# Fitting a nanobody to a ChrR-like cupin protein

This site posed a problem of mixed chemistry: a binder had to cover nonpolar helix and strand surfaces while accommodating the acidic and basic side chains beside them. The target was a ChrR-like cupin domain-containing protein from Pseudomonadota, and the binder was a nanobody. All structures and effects on binding were computed, not measured.

Target sequence: MRFSMNNKNTPPVLDALLIEALATASPAEAPSADASARMREQLFQRVHQPAADYLFVHSHQGDWVRLRRGISQKLLREDAQTRSFLLRMEPGSRLPPHDHALDEEALVLEGDATINGVLCHAGDYHLAPHGKPHDWLTTESGCLLFIRGAADRHAR

Starting nanobody: QVQLQESGGGLVEAGGSLRLSCLGSGLVSRLDVMGWFRQAPGKEREFVASINWRSGSTNYADSVKGRFTISRDNAKNTVYLQMSSLKPEDTAVYYCAGVGIYYPPVWGQGTQVTVSS

Modelled complex:
Amino acid sequence: MRFSMNNKNTPPVLDALLIEALATASPAEAPSADASARMREQLFQRVHQPAADYLFVHSHQGDWVRLRRGISQKLLREDAQTRSFLLRMEPGSRLPPHDHALDEEALVLEGDATINGVLCHAGDYHLAPHGKPHDWLTTESGCLLFIRGAADRHAR
Amino acid sequence: QVQLQESGGGLVEAGGSLRLSCLGSGLVSRLDVMGWFRQAPGKEREFVASINWRSGSTNYADSVKGRFTISRDNAKNTVYLQMSSLKPEDTAVYYCAGVGIYYPPVWGQGTQVTVSS
Repeated sequence: MRFSMNNKNTPPVLDALLIEALATASPAEAPSADASARMREQLFQRVHQPAADYLFVHSHQGDWVRLRRGISQKLLREDAQTRSFLLRMEPGSRLPPHDHALDEEALVLEGDATINGVLCHAGDYHLAPHGKPHDWLTTESGCLLFIRGAADRHAR
Repeated sequence: QVQLQESGGGLVEAGGSLRLSCLGSGLVSRLDVMGWFRQAPGKEREFVASINWRSGSTNYADSVKGRFTISRDNAKNTVYLQMSSLKPEDTAVYYCAGVGIYYPPVWGQGTQVTVSS
């Protein structure tokens, strides 16, 4: 029963989604993403200040970078271990199961998000333990999430 | 930001072999999947092969299965494409690309592979 329901010969859903994102990216989209990436890199340098300094990012500040269709990110801060960002998801978009180098926190700021099968709305919080894949994150009406997690997904 | 640089392209006879390299620099650890796409003159860019940076899991286009092998060297931030049994229809510009669940697509500038009959 579990073997037939869990087809391990299928490529990981995360990889398939990311390959499709690469396949659908075009030169026209790439210039827009490149411009946003350059501005985001400038913010990274400023945000790496020691935690002793106060940091403010007002809601109208910061750059939204499209990660892929229906999903955009605004970095708020980052240091050597963790980063905090906003994730804006359009209606019907999905974030596939994936692993984390550290626990990943998600707080719903607007809209709805079904996280690991649990429906969440503004004010609801979820912690994804590191080292354990979790189920899809989906949204029906769109959502804005605050996320805090590892700065480097692959550094160990 | 991540930057990708391909190398290893060139002219090779049909049936021959060639190894492409893609060197990543910058925040390469933000990528989850890296891979190769190619574009022949007058055709759309097509997927060739991909590798998950962490797990090593690979995927291939049907047209290259059994002939091409993608691999990685995490210590060198490099992805390789070993191409064997090359055919004239493999002639294209080969692009290295990468993407992460929280990192947008990034592309190299491409390297020309020409397979003569």

Numbering runs sequentially along each chain, without an antibody scheme. Initially, the nanobody's framework covered target helix residues I19 and L22, its CDR1 and CDR2 loops met the target's tail around R153 and H154, and CDR3 reached the strands. Each design was made from the current lead and compared with it.

## 1. R30S and P105E

Together, R30S and P105E were predicted to be deleterious. Binder R30 had formed a salt bridge with target E78, and binder P105 had rested against target L22 and A25. No reliable pose emerged, but losing an ion pair or placing charge beside leucine could explain the decline.

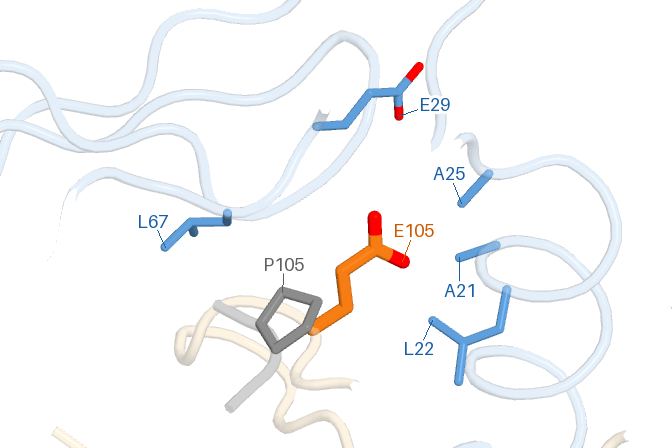
P105E near target L22 and A25, with the old side chain gray, the new one orange and target residues blue. In every panel, a dashed line is a polar contact in that particular model; the text follows the consensus of the predictions, so the two can differ.

## 2. R30K, V33Y, I101Q and P105F

With R30K, V33Y, I101Q and P105F, predicted affinity was far lower. The swaps kept the charge at binder position 30, enlarged two helix-facing residues and made polar a side chain that had touched target L95 and P96. The complex could not be modelled confidently, and the starting design remained the lead.

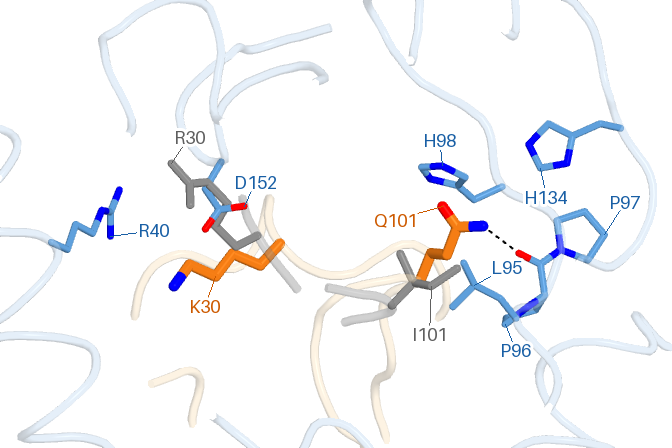
I101Q and R30K with target L95, P96, H98 and D152.

## 3. V33L and I101L

The design carrying V33L and I101L was predicted to bind better and became the current lead. Binder L33 kept valine's contacts with target D15 and L18 and added I19. Binder L101 retained the backbone hydrogen bond to target R68 but lost L95. Fuller coverage of the helix may have helped, although neither swap was tested alone.

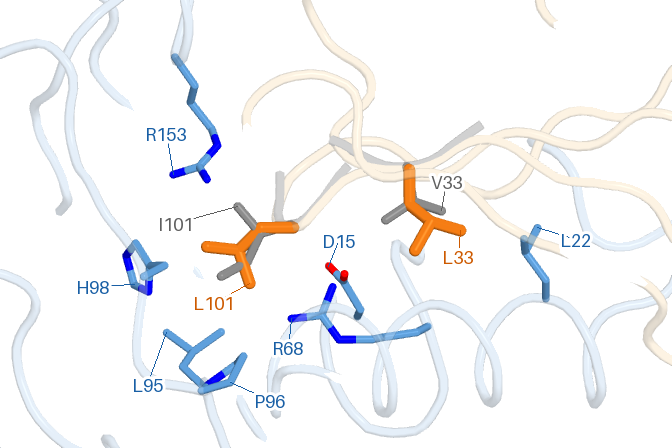
I101L and V33L with target D15, R68, P96 and H98.

## 4. R54G

R54G was expected to enhance affinity greatly and was carried forward. Arginine had leaned on target H154, which glycine only grazed. Elsewhere, binder S29 gained a backbone hydrogen bond with target R153, while binder F47 and D62 reached target F3 and S4, respectively. Removing a long, positive side chain may have let the nanobody settle differently.

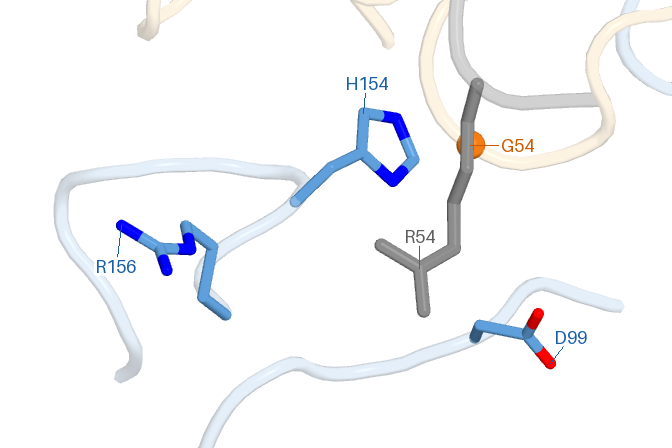
R54G with target D99, H154 and R156.

## 5. L101P

L101P was predicted to be strongly deleterious. Leucine had touched target L14, P96, H98 and R153, and its backbone had hydrogen-bonded to R68. Proline restricts the backbone and lacks an amide hydrogen, so it may have disrupted this arrangement, though no dependable pose was available to show it.

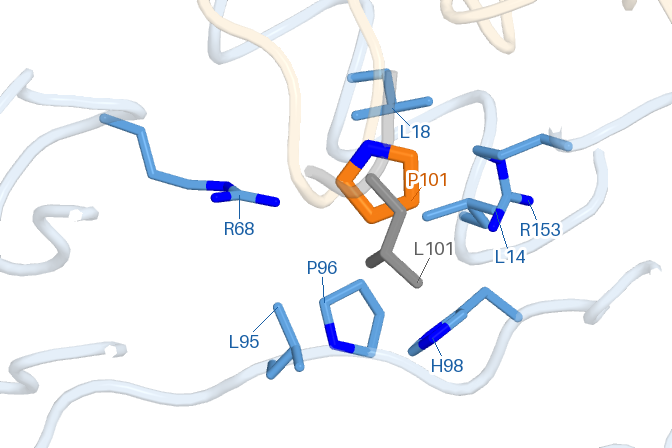
L101P with target R68, P96 and H98.

## 6. S29R, M34E, G54L and V99T

Predicted affinity was higher with S29R, M34E, G54L and V99T, and all four entered the current lead. Binder R29 replaced serine's hydrogen bond to target D152 with a salt bridge, and binder L54 lay along target H154, A155 and R156. Binder T99 touched target L18 and L22 as valine had, while position 34 still made no persistent contact. A closer fit to the tail plausibly outweighed the loss of contacts with target F3 and S4, but no single swap could be credited.

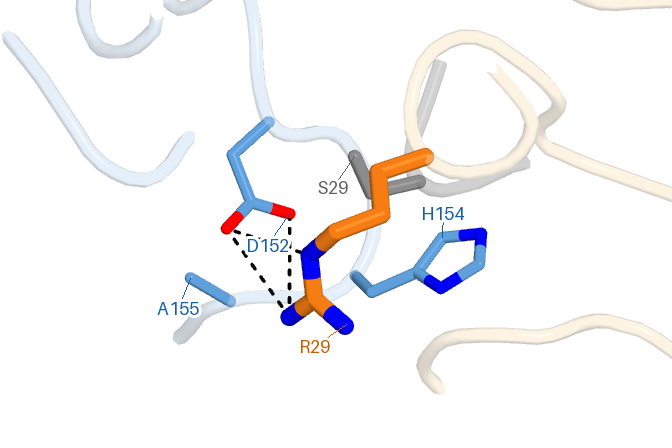
S29R with target D152, H154 and A155.

## 7. P104F

The P104F design was predicted to bind far worse. Proline had sat against target V65 and L67, whereas the variant's placement was uncertain. Phenylalanine is also nonpolar, so its bulk or the loss of proline's rigidity was the likelier problem.

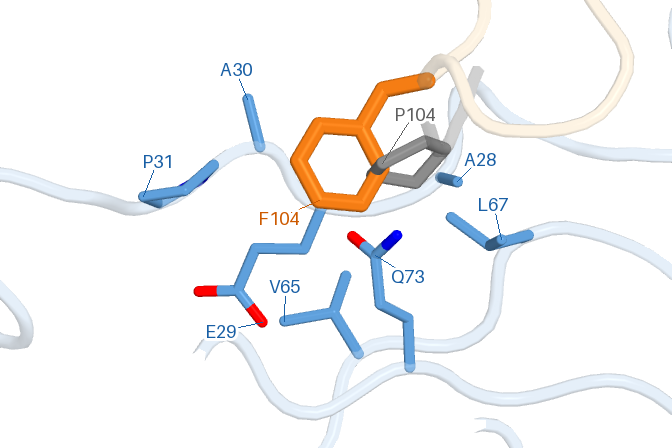
P104F with target V65, L67 and Q73.

## 8. D32E and T99R

D32E with T99R was expected to reduce affinity sharply. Binder D32 had paired with target R153, and binder T99 had fitted against target L18 and L22. The new contacts could not be assigned, but a longer acid might have strained the salt bridge, and arginine would probably sit poorly among leucines.

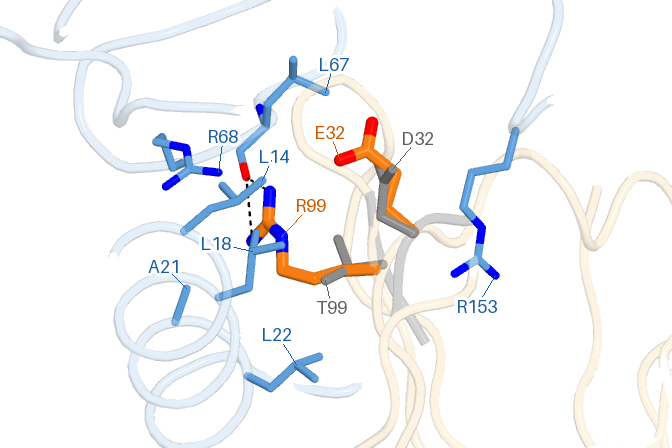
T99R and D32E with target L18, L22 and R153.

## 9. R29F

R29F lowered predicted affinity. Phenylalanine still touched target D152 but lost the salt bridge to it, along with the H154 contact and the backbone hydrogen bond to R153. This suggested that polar pairing suited the position better than aromatic bulk.

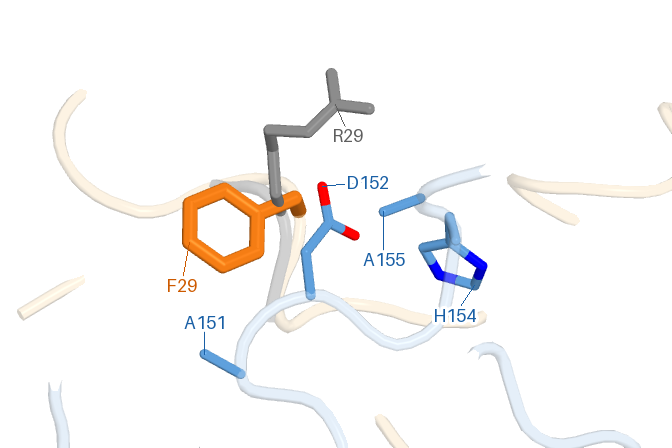
R29F with target D152 and H154.

## 10. R29S, W53R, T99V and L101I

The combination of R29S, W53R, T99V and L101I was predicted to be highly deleterious. Binder S29 exchanged the salt bridge to target D152 for a hydrogen bond, and binder R53 scarcely reached target H154, where tryptophan had rested. Binder V99 and I101 kept or extended their positions' contacts, so the weakened hold on the tail was the more plausible cause.

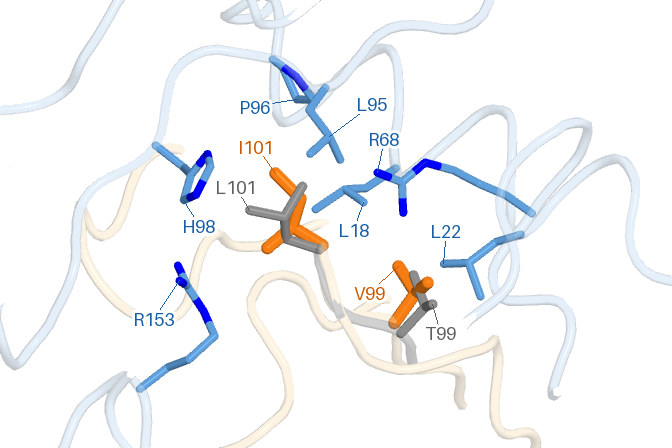
L101I and T99V with target L18, L22, L95 and P96.

## 11. L27T, R30H, L31Q and T99S

Predicted affinity fell steeply with L27T, R30H, L31Q and T99S. Binder H30 lacked arginine's salt bridge to target E78, and the smaller binder S99 kept target L22 but lost L18. Either loss could have mattered. Binder position 27 had contributed little contact, and Q31 preserved the backbone hydrogen bond to target H154.

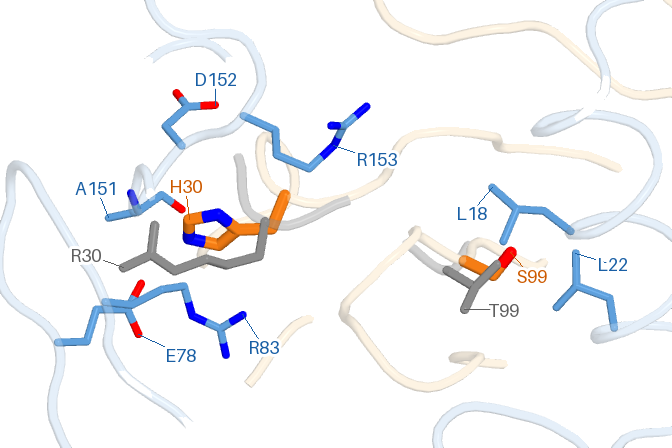
R30H and T99S with target L18, L22, E78 and A151.

## 12. T99Y

T99Y was predicted to make binding much worse. Tyrosine kept target L18 and L22, added A21 and L67, and hydrogen-bonded to the L67 backbone, while binder P105 lost target A25. These mostly added contacts did not explain the result, although the ring may have crowded the site.

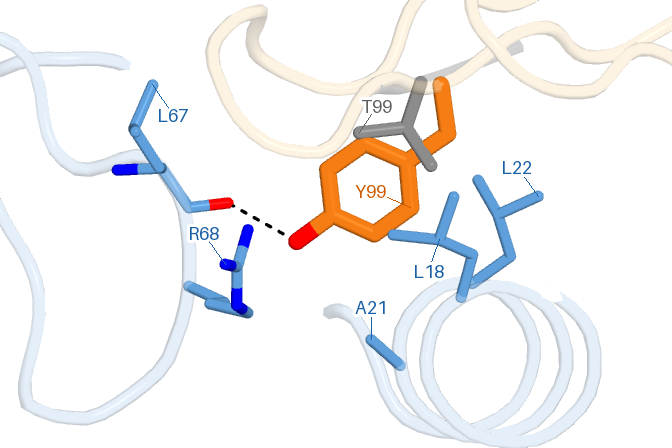
T99Y with target L18, A21, L22 and L67.

## 13. W53T, A97M, G100D and Y102H

Combining W53T, A97M, G100D and Y102H was expected to reduce affinity greatly. Binder Y102 had nestled among target F85, L87 and I147 and hydrogen-bonded to E104. Binder W53 and A97 had touched target H154 and L22, respectively, and binder G100 had skimmed target L18 and R68. Without a trustworthy pose, lost aromatic surface could not be separated from added bulk or charge.

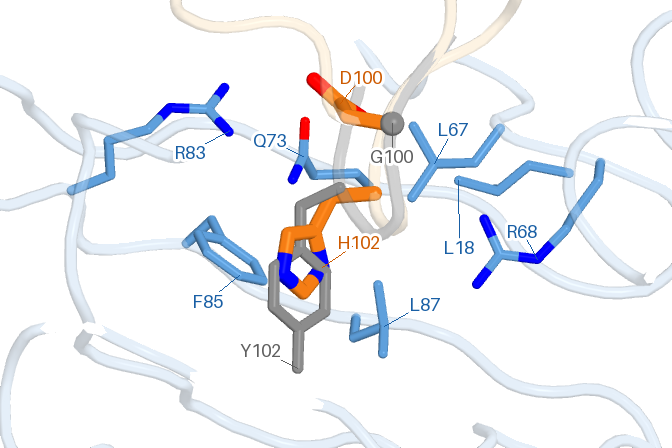
Y102H and G100D laid onto the earlier design's pose, with target R68, F85 and L87.

## 14. V28I, D32Q, L54E and L101V

With V28I, D32Q, L54E and L101V, the nanobody was predicted to bind far worse. Binder I28 lost the backbone hydrogen bond to target H154, neutral Q32 gave up the salt bridge to target R153, and E54 no longer reached target A155 or R156. Binder V101 kept leucine's contacts, so the losses along the tail seemed the likelier cause.

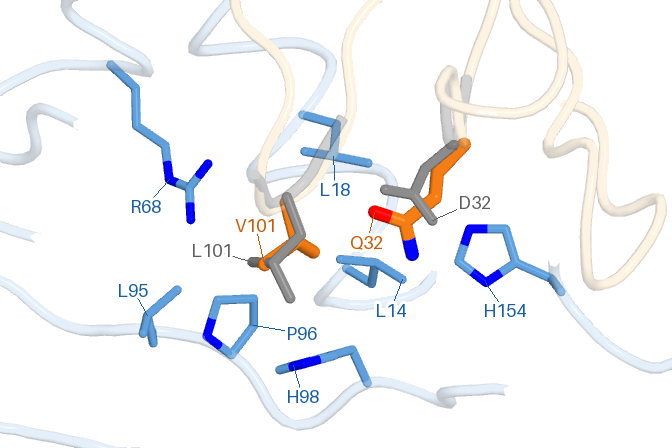
L101V and D32Q with target L18, R68, P96 and H98.

## 15. S57P

S57P was predicted to be severely deleterious. Both serine and proline only brushed target P12 and D15, so the local contacts offered no explanation. Proline may instead have distorted the CDR2 backbone.

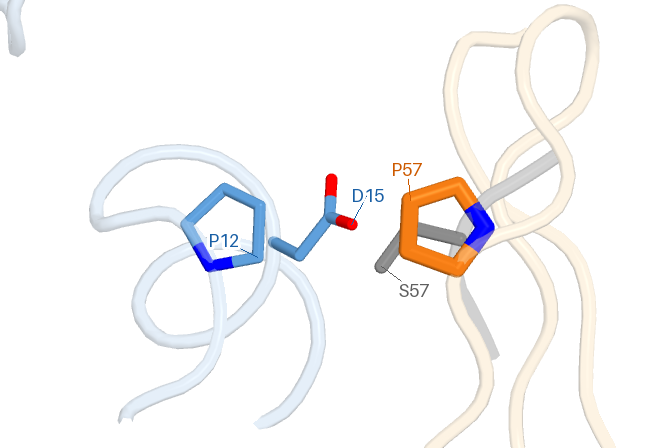
S57P with target P12 and D15.

## 16. N52V

After N52V, predicted affinity was much lower. Asparagine had hydrogen-bonded to target D15, which valine hardly contacted. Valine's side chain cannot donate a hydrogen bond, so the swap probably deprived that acidic residue of a useful partner.

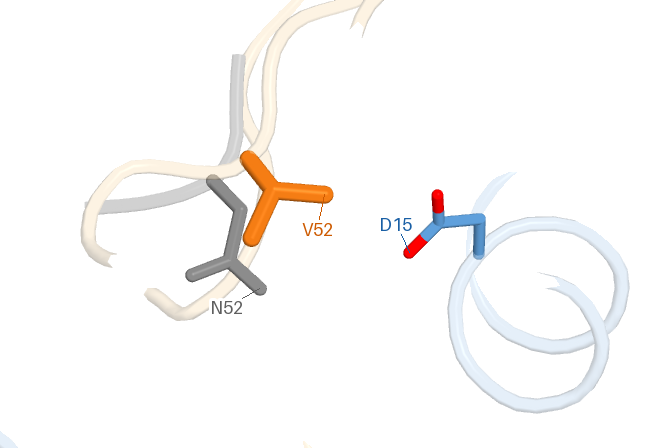
N52V with target D15.

## The final design and what the target wants

Design 6 was the best overall and was predicted to bind far better than the start. Its net swaps were S29R, V33L, M34E, R54L, V99T and I101L.

Final nanobody: QVQLQESGGGLVEAGGSLRLSCLGSGLVRRLDLEGWFRQAPGKEREFVASINWLSGSTNYADSVKGRFTISRDNAKNTVYLQMSSLKPEDTAVYYCAGTGLYYPPVWGQGTQVTVSS

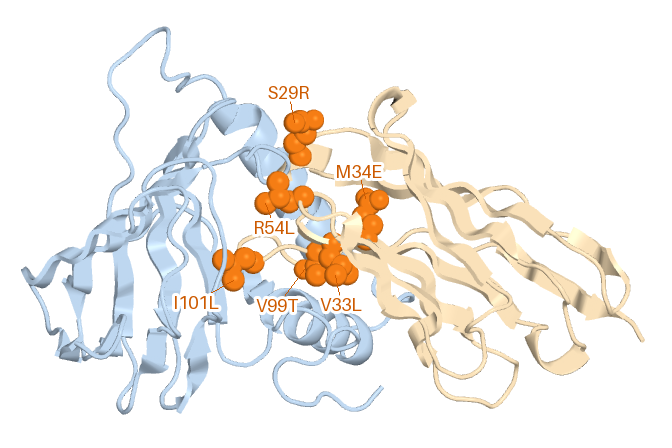
The final complex, with the target pale blue, the binder pale orange and side chains that differ from the start as orange spheres.

The predictions favor complementary polar partners: binder R29, R30, D32 and N52 facing target D152, E78, R153 and D15, respectively. Single swaps support R29 and N52 most directly. Along the target's tail, the favored design combines CDR1 backbone hydrogen bonds with aromatic W53 and aliphatic L54.

Against the target helix, the predictions favor a largely nonpolar binder surface, including L33, P105 and the untested framework aromatics F37, F47 and W107, with compact threonine or valine at 99. Elsewhere in CDR3, they favor an aliphatic residue at 101, tyrosine at 102 and proline at 104, although several of these preferences rest on grouped swaps.

The predictions argue against proline at binder positions 57 and 101, large rings at 99 and 104, arginine at 54, and nonpolar replacements at 29 and 52. Extra contacts alone did not ensure higher predicted affinity.